Scientist: What is the target?

Colleague: A bacterial HIT family hydrolase, possibly just one domain of it. The site centres on a stretch of loops and short helices that mixes exposed hydrophobic side chains with polar ones.

Scientist: The target sequence is: MERLWAPWRMEFIKGARDTAGCIFCDNLGPENKLLLYKGNISAVMLNKFPYNNAHLLIFPLRHTRDIEDLASEEYQNLFALIQQSVSILRSELNPDGFNIGLNLGRAAGAGVDGHIHFHIVPRWNGDNNFMPVISETKVMPEHLDSAYNKLKPYFDKL

The starting design, a 67-residue minibinder, is: NPNEEIARSAVELLKSPEERADLLRRIYNFVQENPDQFNVKEAIRFVFELAREFGVLELLIAALKAQ

How do they meet?

Colleague: The binder's first two helices make most of the contacts, chiefly between target residues Trp124 and His143. All structures and effects on binding here come from computation, not experiment. Each variant is compared with the baseline, the best design so far.

Scientist: Take isoleucine in place of binder Asn3, with glutamate in place of Leu23, Arg26 and Phe38. What do those residues touch?

Colleague: Asn3 hydrogen-bonds to target Asp127, Leu23 grazes Val133, Arg26 forms a salt bridge with Glu136, and Phe38 rests against Phe130. This variant is expected to be a weaker binder. It has no reliable pose, so no single change can be blamed.

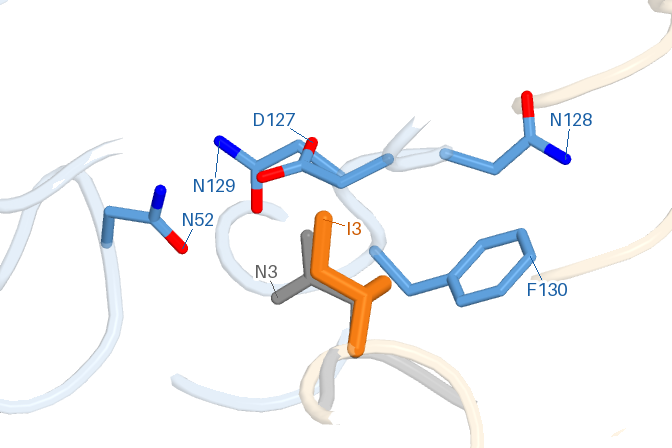
Isoleucine in place of Asn3, overlaid on the earlier pose near Asp127 and Asn128, with the old side chain gray, the new one orange and target residues blue. Here and below, any dashes link polar atoms that lie close in one sampled model; the text follows the consensus of the predictions, so the two can differ.

Scientist: And valine in place of Leu14, which lies against target Lys138 and Val139?

Colleague: Predicted affinity decreases. The placement is uncertain, but valine may be too short to reach those neighbours.

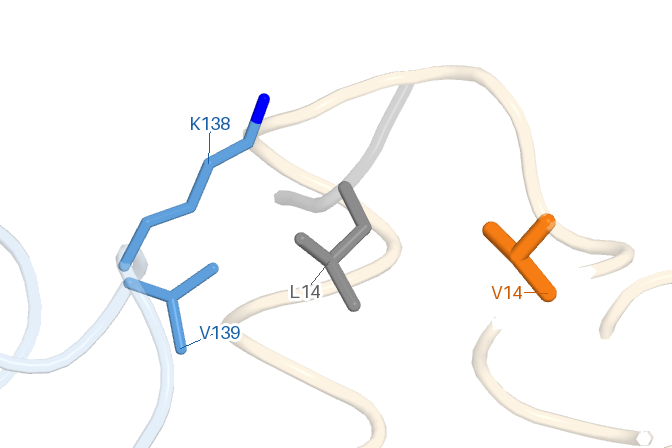
Valine in place of Leu14, overlaid on the earlier pose beside target Lys138 and Val139.

Scientist: What about tyrosine in place of Gln37, a loop residue that just brushes target Asn128?

Colleague: The modelled interface is about as good as before. The ring meets target Arg3, apparently to little benefit, and the starting design remains the baseline.

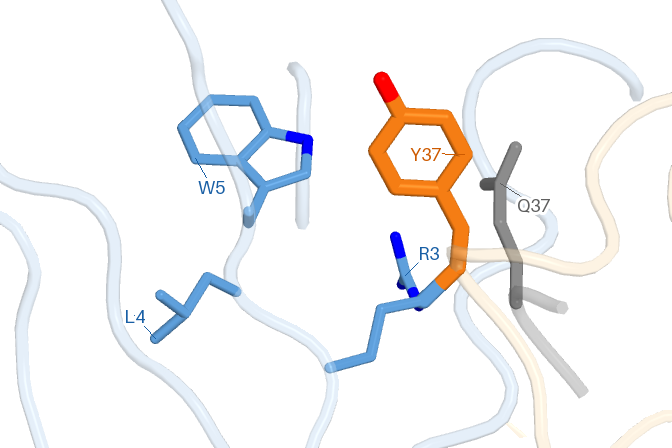
Tyrosine in place of Gln37, with target Arg3, Leu4 and Trp5.

Scientist: In the second helix, Ile27 contacts target Phe130 and Val133. What does phenylalanine in place of Ile27 do?

Colleague: The modelled interaction gets much stronger, and this becomes the baseline. The ring keeps both contacts and reaches target Ile134, probably filling the hydrophobic patch more completely. Binder Asn3 and Glu4 also gain hydrogen bonds to target Asn52 and Asn128, respectively.

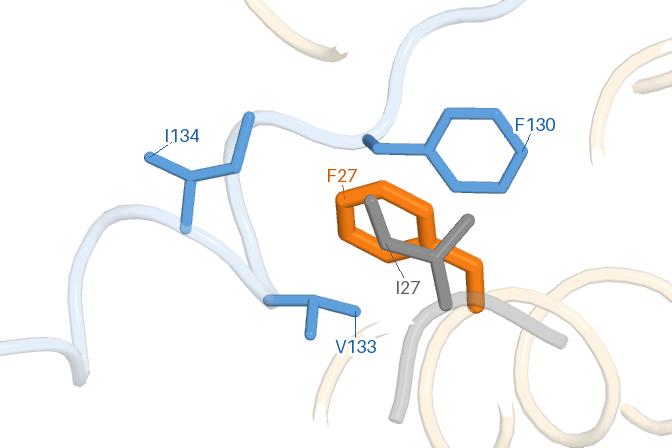
Phenylalanine in place of Ile27, with target Phe130, Val133 and Ile134.

Scientist: Suppose we put glutamine in place of Glu19 and histidine in place of Arg26. The originals form salt bridges with target Lys138 and Glu136, respectively.

Colleague: The modelled interface deteriorates sharply. Both bridges vanish, and His26 only skims target Val133, where arginine made firm contact. Lost charge pairing or lost packing could contribute, but the changes can't be separated.

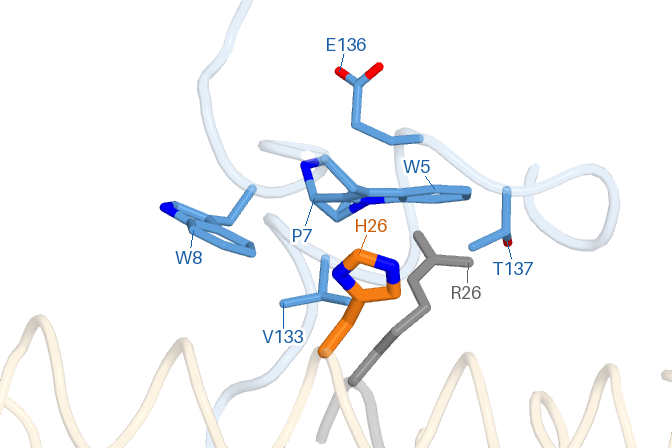
Histidine in place of Arg26, near target Val133, Glu136 and Thr137.

Scientist: How about leucine in place of Phe27, on the hydrophobic patch, and tyrosine in place of Leu57, which has no lasting target contact?

Colleague: That pair is expected to hurt a great deal. Leu27 keeps target Phe130 and Val133 but misses Ile134, as isoleucine did. This suggests the ring's reach matters, although Tyr57, still off the interface, could disturb the binder's fold.

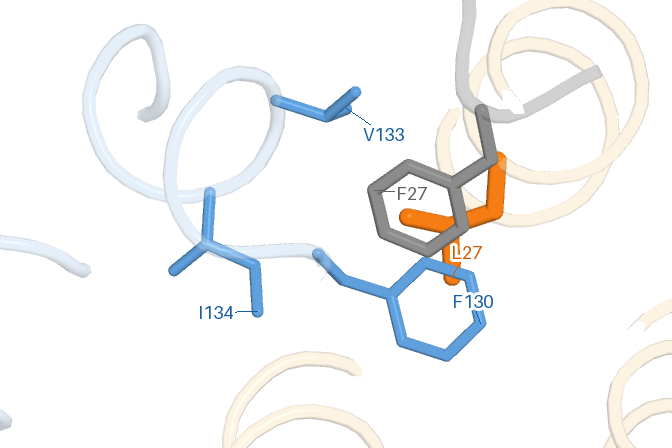
Leucine in place of Phe27, with target Phe130, Val133 and Ile134.

Scientist: Consider lysine in place of Asn1, histidine in place of both Pro2 and Phe30, and methionine in place of Leu13.

Colleague: Asn1 hydrogen-bonds to the backbone of target Gly126. Pro2 touches Trp124, Leu13 touches Val139 and Glu142, and Phe30 touches Pro132 and Val133. Predicted affinity increases, and all four changes enter the baseline.

Lys1 only grazes the target, while Met13 and His30 keep their predecessors' partners. His2 adds a hydrogen bond to target Asn53, and the backbone of binder residues 2 to 4 now bonds to target Asp127. A helix's first turn has free amide groups that suit a carboxylate, which may explain the gain, though no change is isolated.

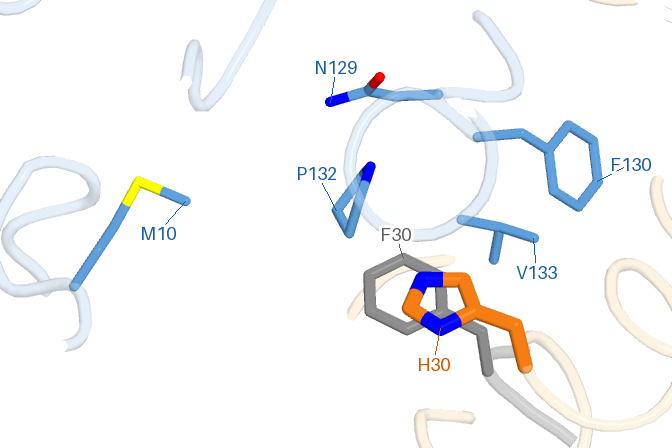
Histidine in place of Phe30, near target Phe130, Pro132 and Val133.

Scientist: Asn3 now hydrogen-bonds to target Asn52 and, through its backbone, Asp127. What happens with tyrosine in place of Asn3?

Colleague: We get what is expected to be a far weaker binder. Tyrosine rests against target Asn128 and Asn129, but both bonds are gone, as are binder Glu4's bonds to Asp127 and Asn128. The bulky ring probably disrupts a polar network that asparagine fits.

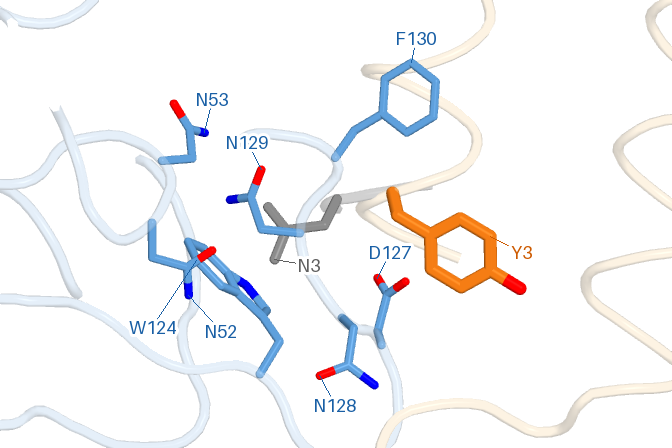
Tyrosine in place of Asn3, near target Asn52, Asp127, Asn128 and Asn129.

Scientist: And aspartate in place of Leu14, beside target Lys138 and Val139?

Colleague: The modelled interaction gets weaker. Aspartate hardly reaches the lysine, forms no salt bridge and loses Val139. Together with the valine result, this suggests a need for both length and hydrophobicity.

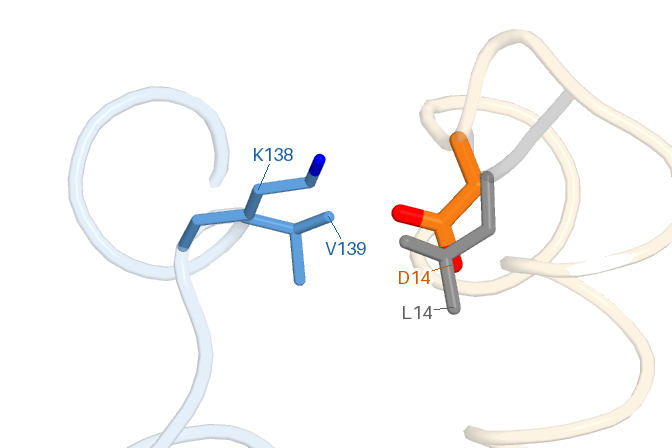
Aspartate in place of Leu14, with target Lys138 and Val139.

Scientist: Leu23 makes only light contact with target Val133 and Thr137. How does glutamine in place of Leu23 fare?

Colleague: Predicted affinity decreases steeply. Glutamine lightly touches target Val133 and Ile134, so the contacts hardly explain the drop. Perhaps a polar amide is costly beside that hydrophobic surface, or unsettles the binder's own packing.

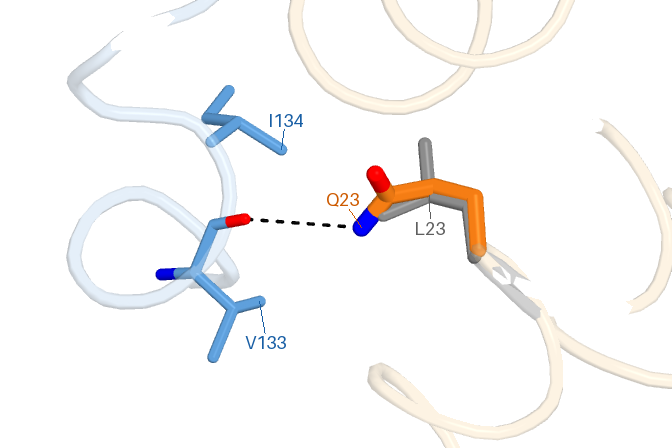
Glutamine in place of Leu23, near target Val133 and Ile134, with the old binder overlaid on the new pose.

Scientist: What of leucine in place of His2 and histidine in place of Arg26?

Colleague: His2 bonds to target Asn53 and touches Trp124, while Arg26 contacts Val133 and Glu136. The modelled interface deteriorates. Leu2 keeps Trp124 and adds target Leu93, but its side chain cannot bond to Asn53. His26 again loses the salt bridge and most contact with Val133. Either change could be responsible.

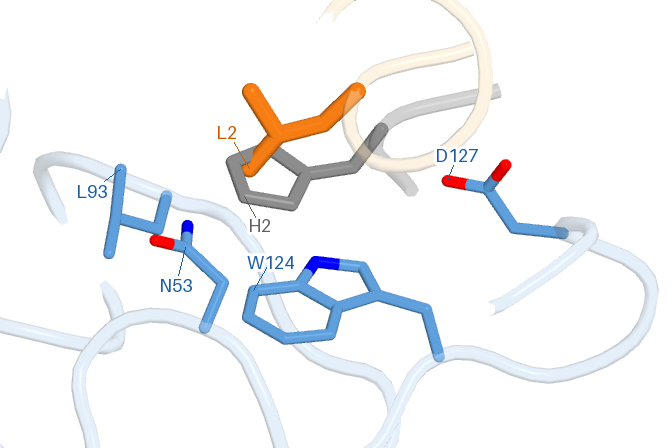
Leucine in place of His2, with target Asn53, Leu93, Trp124 and Asp127.

Scientist: Take proline in place of His2, glutamine in place of Asn3, tyrosine in place of Glu4 and phenylalanine in place of His30.

Colleague: The first three hold target Asp127 through their backbone, and His30 meets Pro132 and Val133. Together these changes are expected to hurt badly. Gln3 still bonds to target Asn52 and Asp127, Tyr4 bonds to Asn128, and Phe30 keeps the same partners. But the backbone bonds to Asp127 disappear, along with the bond to Asn53. Proline lacks an amide hydrogen, so it may be part of the cause.

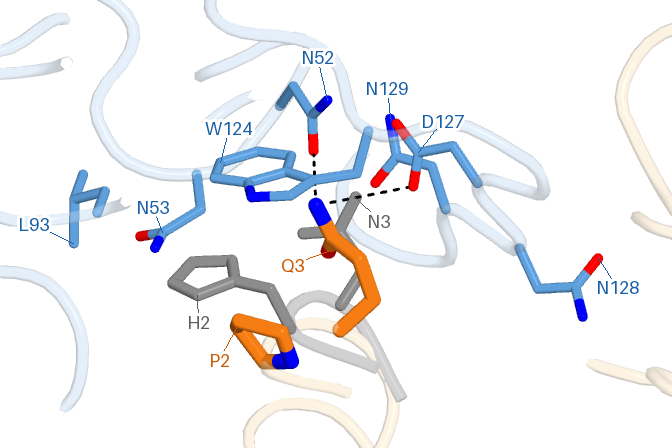
Glutamine in place of Asn3 and proline in place of His2, near target Asn52, Asn53, Trp124 and Asp127.

Scientist: What about glutamine in place of Met13, lysine in place of Arg26, alanine in place of Phe27 and methionine in place of Ile61?

Colleague: Met13 touches target Val139 and Glu142, Arg26 pairs with Glu136, Phe27 covers the hydrophobic patch, and Ile61 has no steady partner. The modelled interaction gets weaker. Gln13 keeps only Val139, Ala27 keeps only Phe130, Lys26 makes glancing contacts, and Met61 stays clear. Reduced packing is a plausible cause, perhaps cushioned by binder Leu23 and Val47 settling against target Val133 and Phe130.

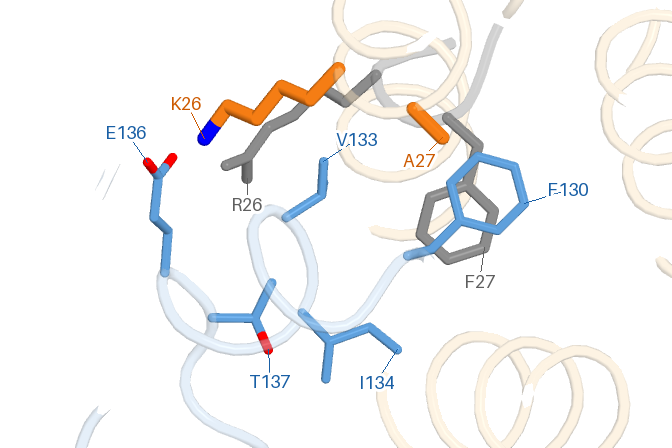
Alanine in place of Phe27 and lysine in place of Arg26, near target Phe130, Val133, Ile134 and Glu136.

Scientist: And histidine in place of Asn3, asparagine in place of Phe27, methionine in place of Phe46 and threonine in place of Val47?

Colleague: Asn3 bonds to target Asn52 and Asp127, and the others all touch Phe130, Val47 only faintly. Predicted affinity decreases greatly. No dependable pose emerges, so I can only suspect that disturbing the polar and hydrophobic contacts together leaves too little to position the binder.

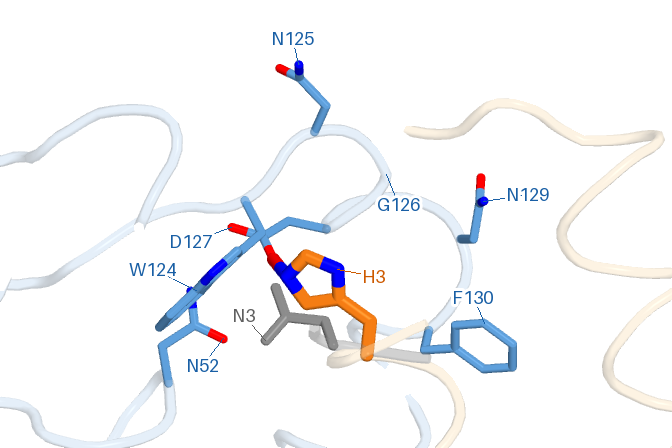
Histidine in place of Asn3, near target Asn52, Trp124 and Asp127.

Scientist: Glu4 bonds to target Asp127 and Asn128, though its charge sits close to the aspartate's. Ala43 just brushes Asn128. What follows from valine in place of Glu4 and glutamine in place of Ala43?

Colleague: The modelled interface deteriorates markedly. Val4 has no lasting target contact, Gln43 grazes target Phe130, and binder His2 and Asn3 lose their backbone bonds to Asp127. Any relief from repulsion seems outweighed by the lost network, though Gln43 may share the blame.

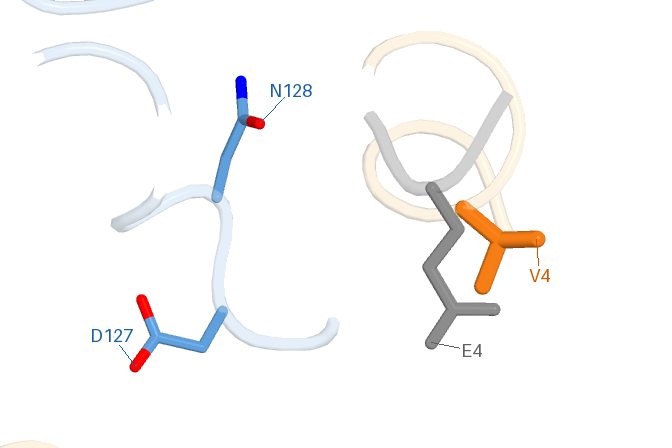
Valine in place of Glu4, with target Asp127 and Asn128.

Scientist: How about methionine in place of Leu23 and lysine in place of Arg26?

Colleague: Leu23 skims target Val133 and Thr137, while Arg26 lies against Val133 and pairs with Glu136. The combination is expected to help, and it becomes the baseline. Met23 settles against Thr137, perhaps because it offers extra reach without glutamine's polarity. Lys26 keeps Val133 without the salt bridge, so that bridge appears dispensable here. Neither change earns the credit alone.

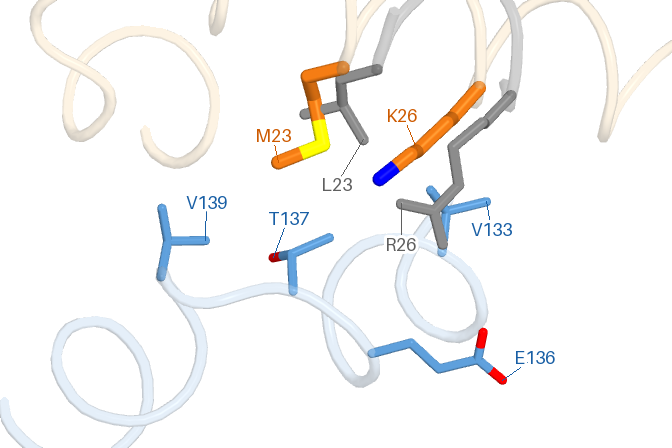
Lysine in place of Arg26 and methionine in place of Leu23, near target Val133, Glu136 and Thr137.

Scientist: And leucine in place of Met13, with histidine in place of Phe27?

Colleague: Met13 contacts target Val139 and Glu142, and Phe27 spans Phe130, Val133 and Ile134. The modelled interaction gets much weaker. Leu13 keeps the same partners. His27 bonds to target Asn128 but loses Ile134, and binder residues 1 to 3 lose their backbone bonds to Asp127. The smaller, polar ring is the likelier cause, though it isn't isolated.

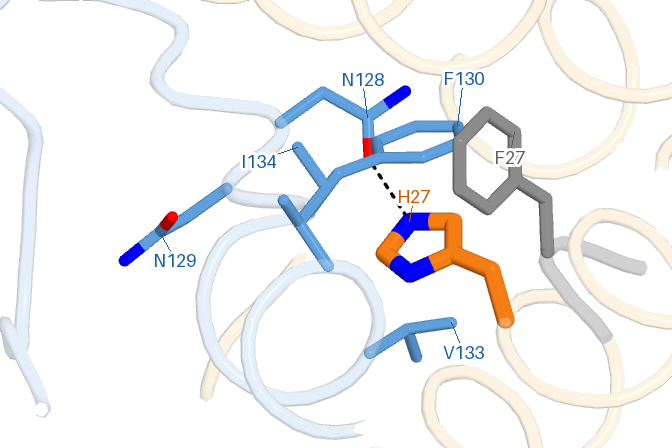
Histidine in place of Phe27, near target Asn128, Phe130, Val133 and Ile134.

Scientist: Which design is best overall?

Colleague: The one carrying Lys1, His2, Met13, Met23, Lys26, Phe27 and His30. Its interface is confidently predicted, and it is expected to be a far stronger binder than the start.

Its sequence is: KHNEEIARSAVEMLKSPEERADMLRKFYNHVQENPDQFNVKEAIRFVFELAREFGVLELLIAALKAQ

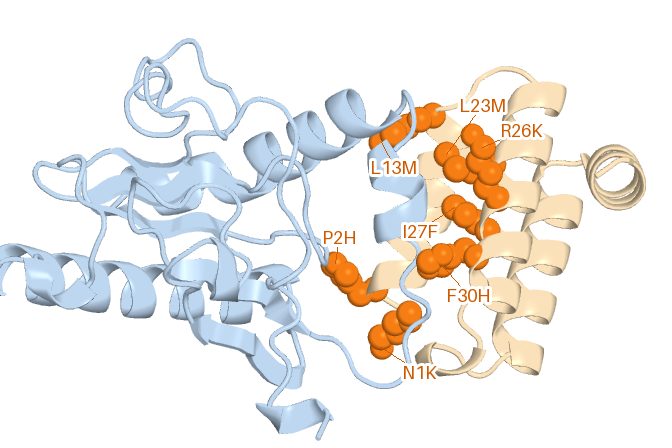
The whole final complex, with the target pale blue, the binder pale orange and side chains that differ from the start as orange spheres.

Scientist: So what does this target want from a binder?

Colleague: The predictions favor two anchors. One is hydrophobic, with binder Phe27 spanning target Phe130, Val133 and Ile134. The other is polar, with the first helix offering its backbone to target Asp127, while binder His2, Asn3 and Glu4 bond to target Asn53, Asn52 and Asn128, respectively.

Around these, they favor leucine at binder position 14 and a long nonpolar side chain at 23. With less certainty, they favor an acidic residue at 19, facing target Lys138, and lysine or arginine at 26, lying along Val133. They argue against a bulky ring at 3, short or charged residues at 14, polar ones at 23, and anything smaller or more polar than phenylalanine at 27.